# Mutating a minibinder against a Cyclonatronum hydrolase

The target is an alpha/beta superfamily hydrolase from Cyclonatronum, possibly a single domain of it.

Target sequence: MHVFFSHGKESGPNGLKIQQLRAELEKRGIGAESLDYTDTFDPAVRAARLIGRVRDFAAEHPDTPWLLVGSSMGGAVSLLAARELAEELRPSGIFLMAPAVFMPGYETEPLPDLRCPVSLIHGWQDEIIPPENAIRFAHHFQERLRLMLLPAGHTLNEVLPDVNRFFEIFLEDVSRSLR

Starting binder: MINPELLEEVLEGGATLYVFSDGGGYIKIEYNKDTKKYDAKAYDEDDEVTEEYEDLTFEEVLELMEEVFDESKR

Co-folded model of the target and the binder:
Amino acid sequence: MHVFFSHGKESGPNGLKIQQLRAELEKRGIGAESLDYTDTFDPAVRAARLIGRVRDFAAEHPDTPWLLVGSSMGGAVSLLAARELAEELRPSGIFLMAPAVFMPGYETEPLPDLRCPVSLIHGWQDEIIPPENAIRFAHHFQERLRLMLLPAGHTLNEVLPDVNRFFEIFLEDVSRSLR
Amino acid sequence: MINPELLEEVLEGGATLYVFSDGGGYIKIEYNKDTKKYDAKAYDEDDEVTEEYEDLTFEEVLELMEEVFDESKR
């Protein structure tokens, strides 16, 4: 397996959440790369970069499953990339942290046709992306979705151990789905 | 804040809800289409089942969620 991380609007490729999740992947021998989007705030440009990287990876490693992990804007970017790749290339899992779904300027609708485990974690006290957007997203995917709600704000920094625990559940779901 | 009717629709549609506490334990909540009620299992930080709930109404699910959130605010 190989993981593509997409950071949020004003963070970077080596943020605290990404570093923690990379450490979990390293323990499991799972490859990963974290894309650097710090040169642009445009989600369409960010998505195009991710798409290009996925295409290059799939061409070099056609038998290796790949996963998307995105935070805030990076969650929206991951969904935009998955939608564009659609019938050509499909992720084997998507893990979303407070994703910027249904927000003006992100163009996340229509949502992608996902056939993999989808996990979404969102803070109940998030004042940037309304928690109801996460529930609205969950309504679209239903039985494919694992939804985690917890008492936290938008960054999830105060609940990083719980984020890591949910990520472990997600990785087990993906492994099970590939068998 | 959260629309309970929308959450109810999501769970009835088959989504799995996880509610985590500060202690590292969590509650996994699922809708049972056969009984039209909710089943929940509480887990400790080692993923061992500590409590099981069967045949919950949606209102009882909301009460369980509120209990977990209140304890997490300590």
């Amino acid at each position: 397996m190989h993981v593509f991380f997409s950071h949020g609007k004003e963070s970077g490729p080596n943020g605290l959440k990404i570093q923690q999740l990379r450490a979990e992947l390293e323990k499991r021998g799972i490859g990963a790369e974290s894309l650097d989007y710090t040169d642009t705030f445009d989600p369409a440009v960010r998505a195009a970069r991710l798409i290009g990287r996925v295409r290059d990876f799939a061409a070099e490693h056609p038998d290796t499953p790949w996963l998307l992990v995105g935070s805030s804007m990076g969650g929206a970017v991951s969904l935009l990339a998955a939608r564009e790749l659609a019938e050509e290339l499909r992720p084997s899992g998507i893990f979303l942290m407070a994703p910027a779904v249904f927000m003006p300027g992100y163009e996340t609708e229509p949502l992608p046709d996902l056939r993999c485990p989808v996990s979404l974690i969102h803070g109940w006290q998030d004042e940037i992306i309304p928690p109801e957007n996460a529930i609205r997203f969950a309504h679209h995917f239903q039985e494919r979705l694992r939804l985690m709600l917890l008492p936290a704000g938008h960054t999830l920094n105060e609940v990083l151990p719980d984020v890591n625990r949910f990520f472990e559940i997600f990785l087990e779901d993906v492994s099970r789905s590939l068998r | 804040m959260i629309n309970p009717e929308l959450l109810e629709e999501v769970l009835e549609g088959g989504a799995t809800l996880y509610v985590f506490s500060d202690g590292g334990g969590y509650i996994k909540i699922e809708y049972n289409k056969d009984t039209k009620k909710y089943d929940a299992k509480a887990y400790d930080e080692d993923d061992e089942v500590t409590e099981e709930y069967e045949d919950l109404t949606f209102e009882e699910v909301l009460e369980l969620m509120e209990e977990v959130f209140d304890e997490s605010k300590r």

All structures and binding effects here are computed, and would need experiments to confirm them.

## Variant 1: L7F

With L7F, predicted binding was stronger than for the starting design. Leu7, in the binder's first helix, had only grazed the target's Ile135. Phe7 settled against both Ile135 and Leu149, so the larger ring probably filled hydrophobic space that leucine left open. This variant became the incumbent, the best design so far.

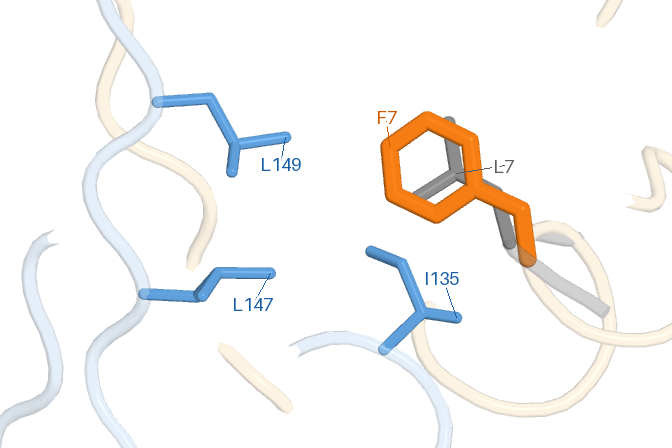
L7F beside the target's Ile135, Leu147 and Leu149, with the old side chain gray, the new one orange and target residues blue. Throughout, dashed lines are the polar contacts of just the one model drawn; the description keeps to bonds found in a majority of the models.

## Variant 2: G24S

G24S was predicted to be helpful and was carried forward. Gly24, in the binder's second strand, had made a backbone hydrogen bond to the target's Arg165, whereas Ser24 had no lasting contact. However, backbone hydrogen bonds appeared from binder Phe20 to target Leu149 and from binder Gly23 to target Asp162. The benefit may have been indirect, with serine restraining a flexible stretch of backbone.

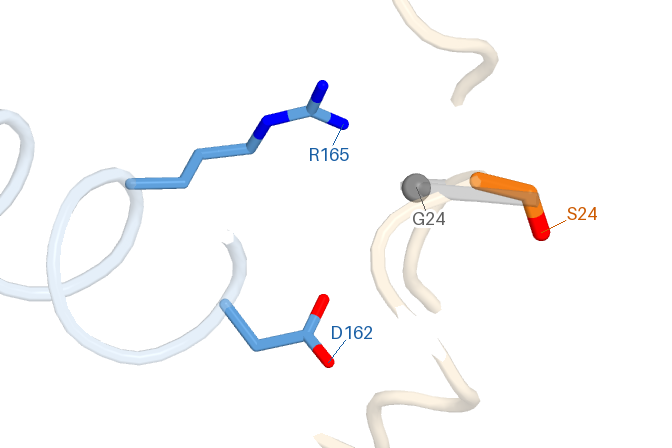
G24S with the target's Asp162 and Arg165.

## Variant 3: F69I

F69I made predicted binding much weaker, and the incumbent stayed. From the binder's second helix, Phe69 had spanned the target's Trp124, Leu149, Leu150 and Pro151. Ile69 reached only Trp124, and the backbone bonds gained with G24S disappeared. Although still hydrophobic, the shorter, branched side chain apparently could not cover this broad patch.

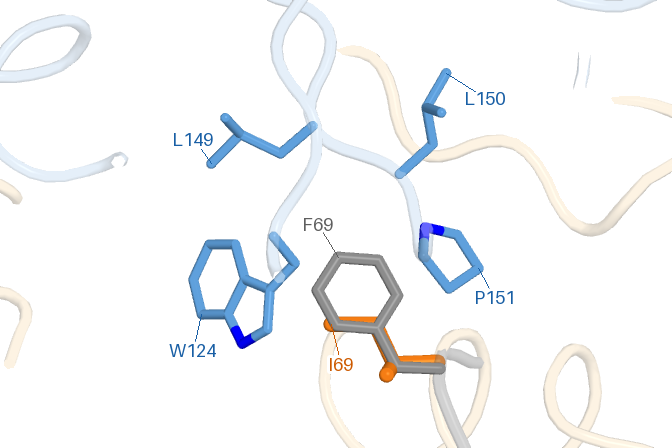
F69I with the target's Trp124, Leu149, Leu150 and Pro151.

## Variant 4: N3D/V10A/A15V/Y38F

N3D/V10A/A15V/Y38F was expected to be a stronger binder and became the incumbent. In the first helix, Ala10 kept valine's contact with the target's His139 but gave up Ile135 and Ala138. In the following loop, Val15 picked up Ala138 and stayed against Gln142, though it lost alanine's backbone bond to Gln142 and its contact with Leu145.

Binder positions 10 and 15 may have traded bulk around the target's Ala138. Asp3 sat near the target's similarly negative Glu132, and position 38 stayed off the interface. No single mutation could be credited.

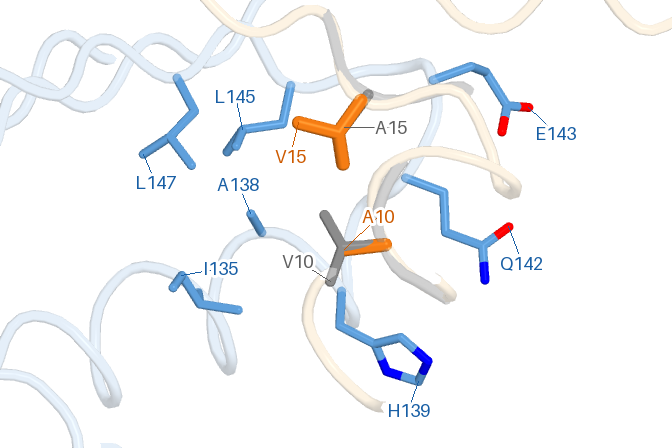
A15V and V10A with target residues including Ile135, Ala138, His139 and Gln142.

## Variant 5: A10K/L17I/V19T

By the model, A10K/L17I/V19T was far less likely to bind, so it was dropped. No reliable complex emerged, leaving no new contacts to inspect. In the incumbent, Ala10 had rested on the target's His139, while in the binder's first strand Leu17 met Leu147 and Leu149, and Val19 brushed Leu149. A long, charged lysine or altered strand packing could have disturbed this region.

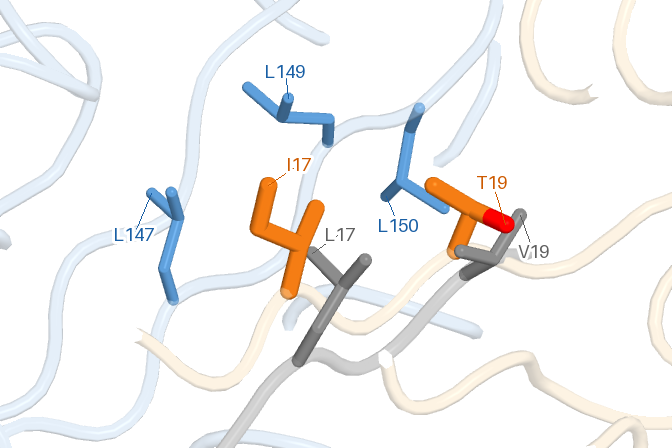
L17I and V19T with the target's Leu147, Leu149 and Leu150.

## Variant 6: L17F

The predicted effect of L17F was strongly negative, and Leu17 was retained. Phe17 kept the target's Leu147 and Leu149 and added Ile135, but binder Phe7 lost its own hold on Ile135. Hydrogen bonds from binder Glu9 to target His139 and from the binder's Thr16 backbone to target Leu145 also vanished. The ring seems to have crowded an already occupied space.

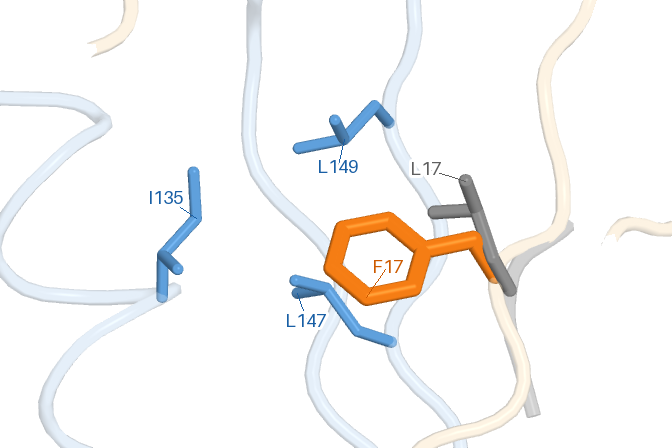
L17F with the target's Ile135, Leu147 and Leu149.

## Variant 7: I2L/P4A/M65E/F69M

Predicted binding was weaker for I2L/P4A/M65E/F69M, which was not kept. Near the binder's N-terminus, Ile2 had covered the target's Trp124, Pro131, Glu132 and Ile135. Leu2 packed only against Trp124, with a backbone bond to Glu132. Position 4 made no contact either way.

In the second helix, Glu65 added a hydrogen bond to the target's Trp124, but Met69 lacked phenylalanine's contacts with Leu149 and Leu150. Reduced hydrophobic coverage plausibly outweighed the new polar bonds.

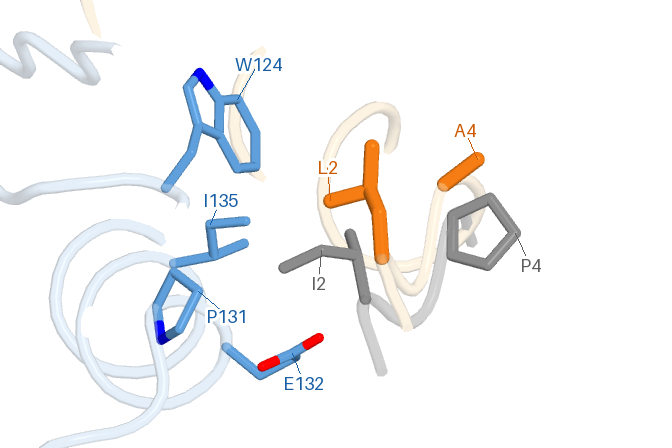
I2L and P4A with the target's Trp124, Pro131, Glu132 and Ile135.

## Variant 8: M1Y/I2L/A10G/Y18W

M1Y/I2L/A10G/Y18W was predicted to be very harmful and was discarded. The model could not place it with confidence. Tyr18 had been central to the binder's first strand, pairing through its backbone with the target's Leu147 and Leu149, hydrogen bonding to Arg146, and touching Met148, Phe166 and Ile169. Tryptophan is bulkier and lacks the hydroxyl, but glycine could also have loosened the first helix, and the N-terminal mutations further obscured the cause.

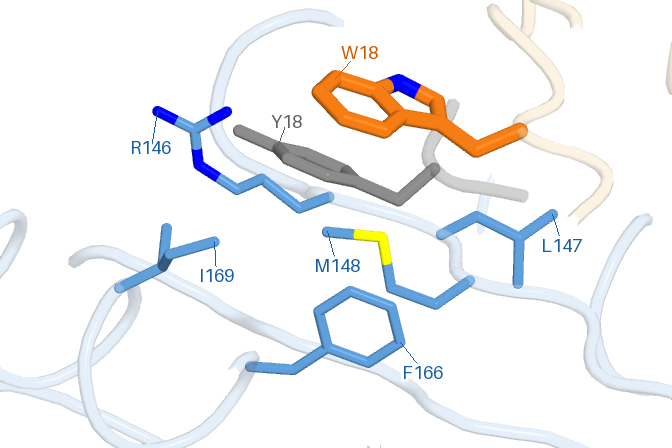
Y18W with the target's Arg146, Leu147, Met148, Phe166 and Ile169.

## Variant 9: V15Y/F20L/F69A

V15Y/F20L/F69A was expected to be a much weaker binder, leaving the incumbent in place. It gave no trustworthy binding arrangement. Val15 had fitted against the target's Ala138 and Gln142, and both Phe20 and Phe69 had covered Leu150 and Pro151. Removing both rings may have uncovered that surface, while tyrosine may have been too large at position 15.

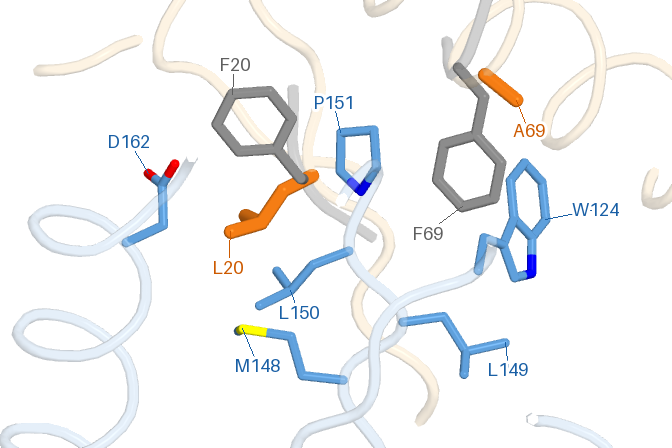
F20L and F69A with target residues including Trp124, Leu150, Pro151 and Asp162.

## Variant 10: V15F

V15F weakened predicted binding, so valine stayed. Phe15 added the target's Leu145 and Leu147 to the existing contacts with Ala138 and Gln142. Meanwhile, binder Leu6 lost the target's Ile135 and His139, and binder Glu9 lost its hydrogen bond to His139. The ring probably made room for itself at the expense of the first helix.

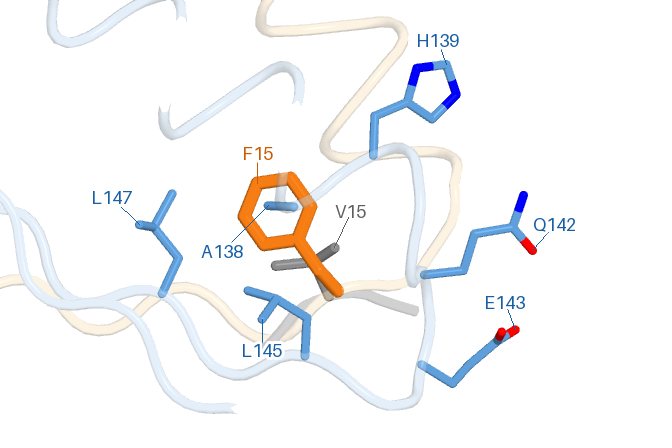
V15F with target residues including Ala138, Gln142, Leu145 and Leu147.

## Variant 11: T16I

T16I was predicted to be harmless, but brought no clear gain and was not adopted. Like threonine, Ile16 made backbone hydrogen bonds with the target's Leu145 and Leu147, and it added a contact with Arg146. Both residues are beta-branched and suit a strand, which suggests that backbone pairing mattered more here than side-chain polarity.

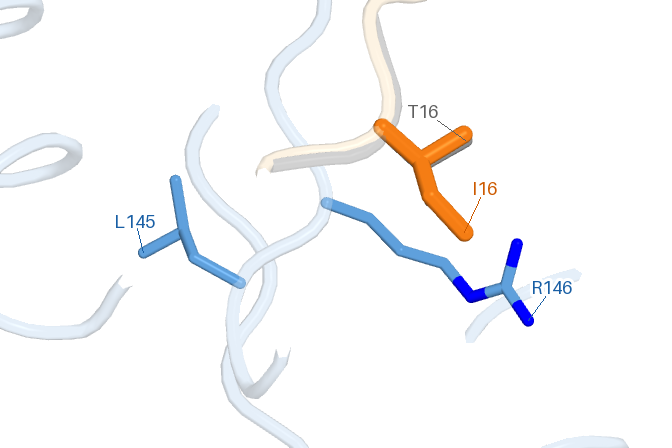
T16I with the target's Leu145 and Arg146.

## Variant 12: E9M/F20Y/D47A/M65F

For E9M/F20Y/D47A/M65F, predicted binding was far weaker, and the incumbent stood. Met9 touched the target's His139 without glutamate's hydrogen bond. Ala47, in a binder loop, could not form aspartate's salt bridge with the target's Arg165, and Phe65 met Leu149 where methionine had met Trp124. Tyr20 preserved phenylalanine's contacts, so the lost polar interactions and Trp124 contact were the more obvious suspects.

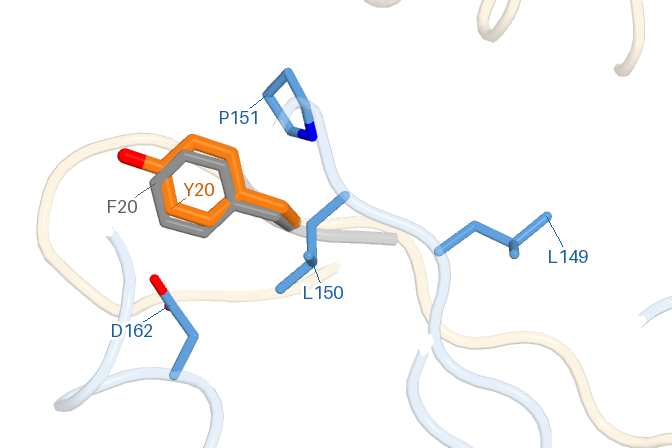
F20Y with the target's Leu149, Leu150, Pro151 and Asp162.

## Variant 13: V19T/F20L/K28F/S72A

The model made V19T/F20L/K28F/S72A less likely to bind, and it was set aside. Thr19 gained a hydrogen bond to the backbone of the target's Leu149, while Leu20 lost its backbone pairing with that residue but kept its side-chain contacts. Phe28 removed a positive charge near the target's Arg146 without forming a contact, and Ala72, like serine, touched Pro151. Poorer strand pairing may have outweighed any relief of charge repulsion.

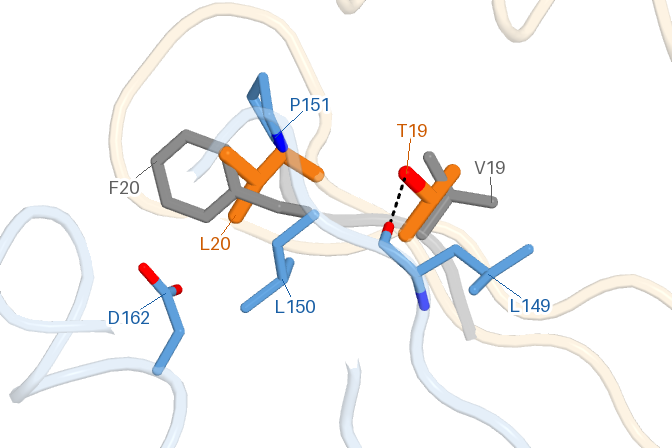
F20L and V19T with the target's Leu149, Leu150, Pro151 and Asp162.

## Variant 14: F7Y/E9G/V15S

F7Y/E9G/V15S had a large negative predicted effect and went no further. The complex was too uncertain to interpret. Tyr7 added a hydroxyl to the ring that had faced the target's Ile135, Gly9 removed the side chain that bonded to His139, and Ser15 replaced a hydrophobic contact with Ala138 by a small polar group. Any of these could have contributed.

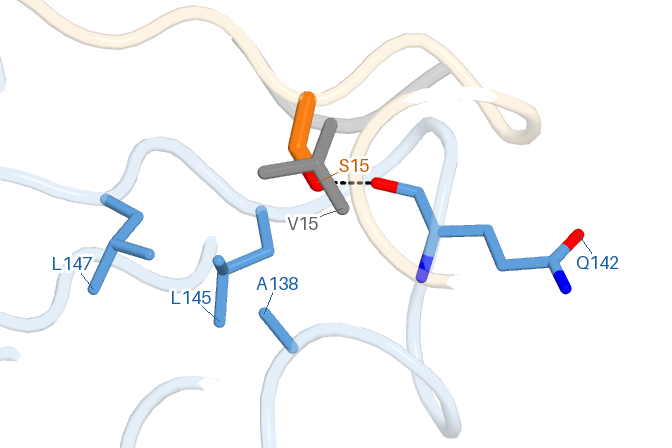
V15S with the target's Ala138, Gln142, Leu145 and Leu147.

## Variant 15: D3S/M65A/F69N/R74I

D3S/M65A/F69N/R74I was expected to be a weaker binder and did not replace the incumbent. Ser3 exchanged an unfavorable charge pairing with the target's Glu132 for a backbone bond, and position 74 remained out of contact. Ala65 hardly reached the target's Trp124, and Asn69 left the hydrophobic patch altogether, which probably cost more than Ser3 could offer. The contacts did not explain why the penalty was smaller than for F69I alone.

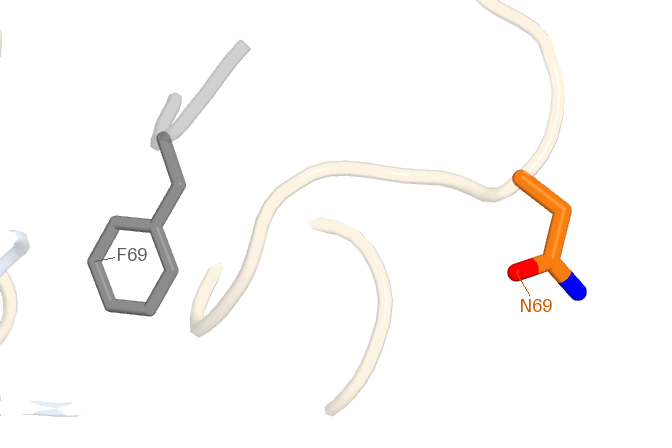
F69N, with the old binder overlaid on the new pose and no target residue near enough to draw.

## Variant 16: F7W/E9L/Y26K

F7W/E9L/Y26K sharply weakened predicted binding and was rejected. Trp7 spread across the target's Pro131, Glu132, Ile135 and Leu149, but the binder shifted, and its Ile2 lost Pro131, Glu132 and Ile135. Leu9 no longer engaged the target's His139, and Lys26, in the second strand, gave up tyrosine's contacts with Arg165 and Ile169. Tryptophan may have displaced a neighbor just as other supports were removed.

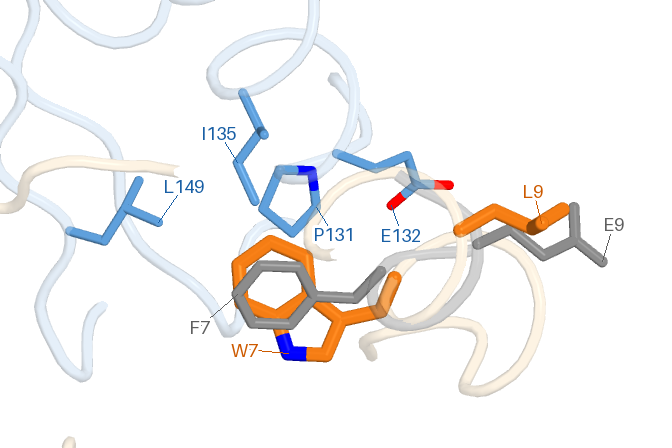
F7W and E9L with the target's Pro131, Glu132, Ile135 and Leu149, the old binder overlaid on the new pose.

## Variant 17: I2F/F20V/D22K

Predicted binding was stronger with I2F/F20V/D22K, which became the incumbent. Phe2 kept the target's Trp124, Glu132 and Ile135, though not Pro131. Val20 preserved the backbone pairing with Leu149 and the contacts with Leu150, Pro151 and Asp162, and added Phe166. Lys22, in a loop, only skimmed the target's Pro151.

Valine's preference for strands may have helped, as might a positive charge in the region of the target's Asp162, although no salt bridge appeared. These contributions were not separated.

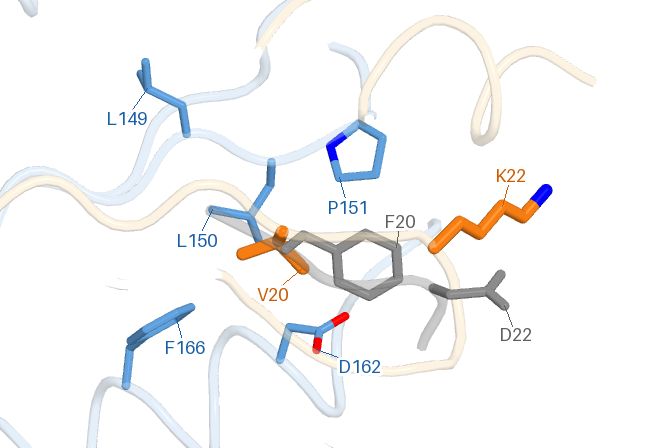
F20V and D22K with the target's Leu149, Leu150, Pro151, Asp162 and Phe166.

## The final design

Variant 17 was the best overall, carrying I2F/N3D/L7F/V10A/A15V/F20V/D22K/G24S/Y38F. Its predicted binding was much stronger than that of the starting design, and its interface was modelled with confidence.

Final binder: MFDPELFEEALEGGVTLYVVSKGSGYIKIEYNKDTKKFDAKAYDEDDEVTEEYEDLTFEEVLELMEEVFDESKR

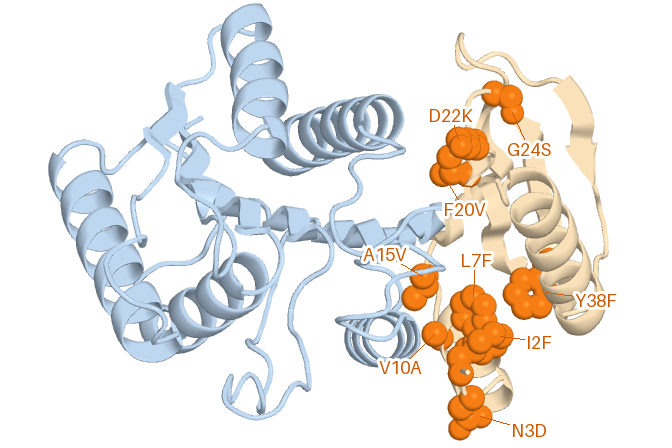
The final complex, with the target pale blue, the binder pale orange and side chains that differ from the start as orange spheres.

## What this target wants from a binder

The predictions favor a binder strand that pairs with the target's Leu145, Leu147 and Leu149 through the backbone of positions 16, 18 and 20. Threonine or isoleucine suited position 16, and leucine suited 17. The best design held Tyr18 against the target's Arg146, Met148 and Phe166, with a compact valine at 20, although neither choice was tested alone.

Around that strand, the model favors Phe7 on the target's Ile135 and Phe69 across Trp124 and Leu149 to Pro151, each supported by a single-mutation comparison, as was serine over glycine at binder position 24. Phe2 and Met65 also covered the target's Trp124, while the small Ala10 and Val15 fitted beside His139 and Ala138, respectively. The hydrogen bond from binder Glu9 to target His139 and the salt bridge from binder Asp47 to target Arg165 look worth keeping, though they were only mutated in combinations.

The predictions argue against shrinking Phe69 or putting aromatic rings at binder positions 15 and 17, where a larger side chain gained contacts while its neighbors lost theirs.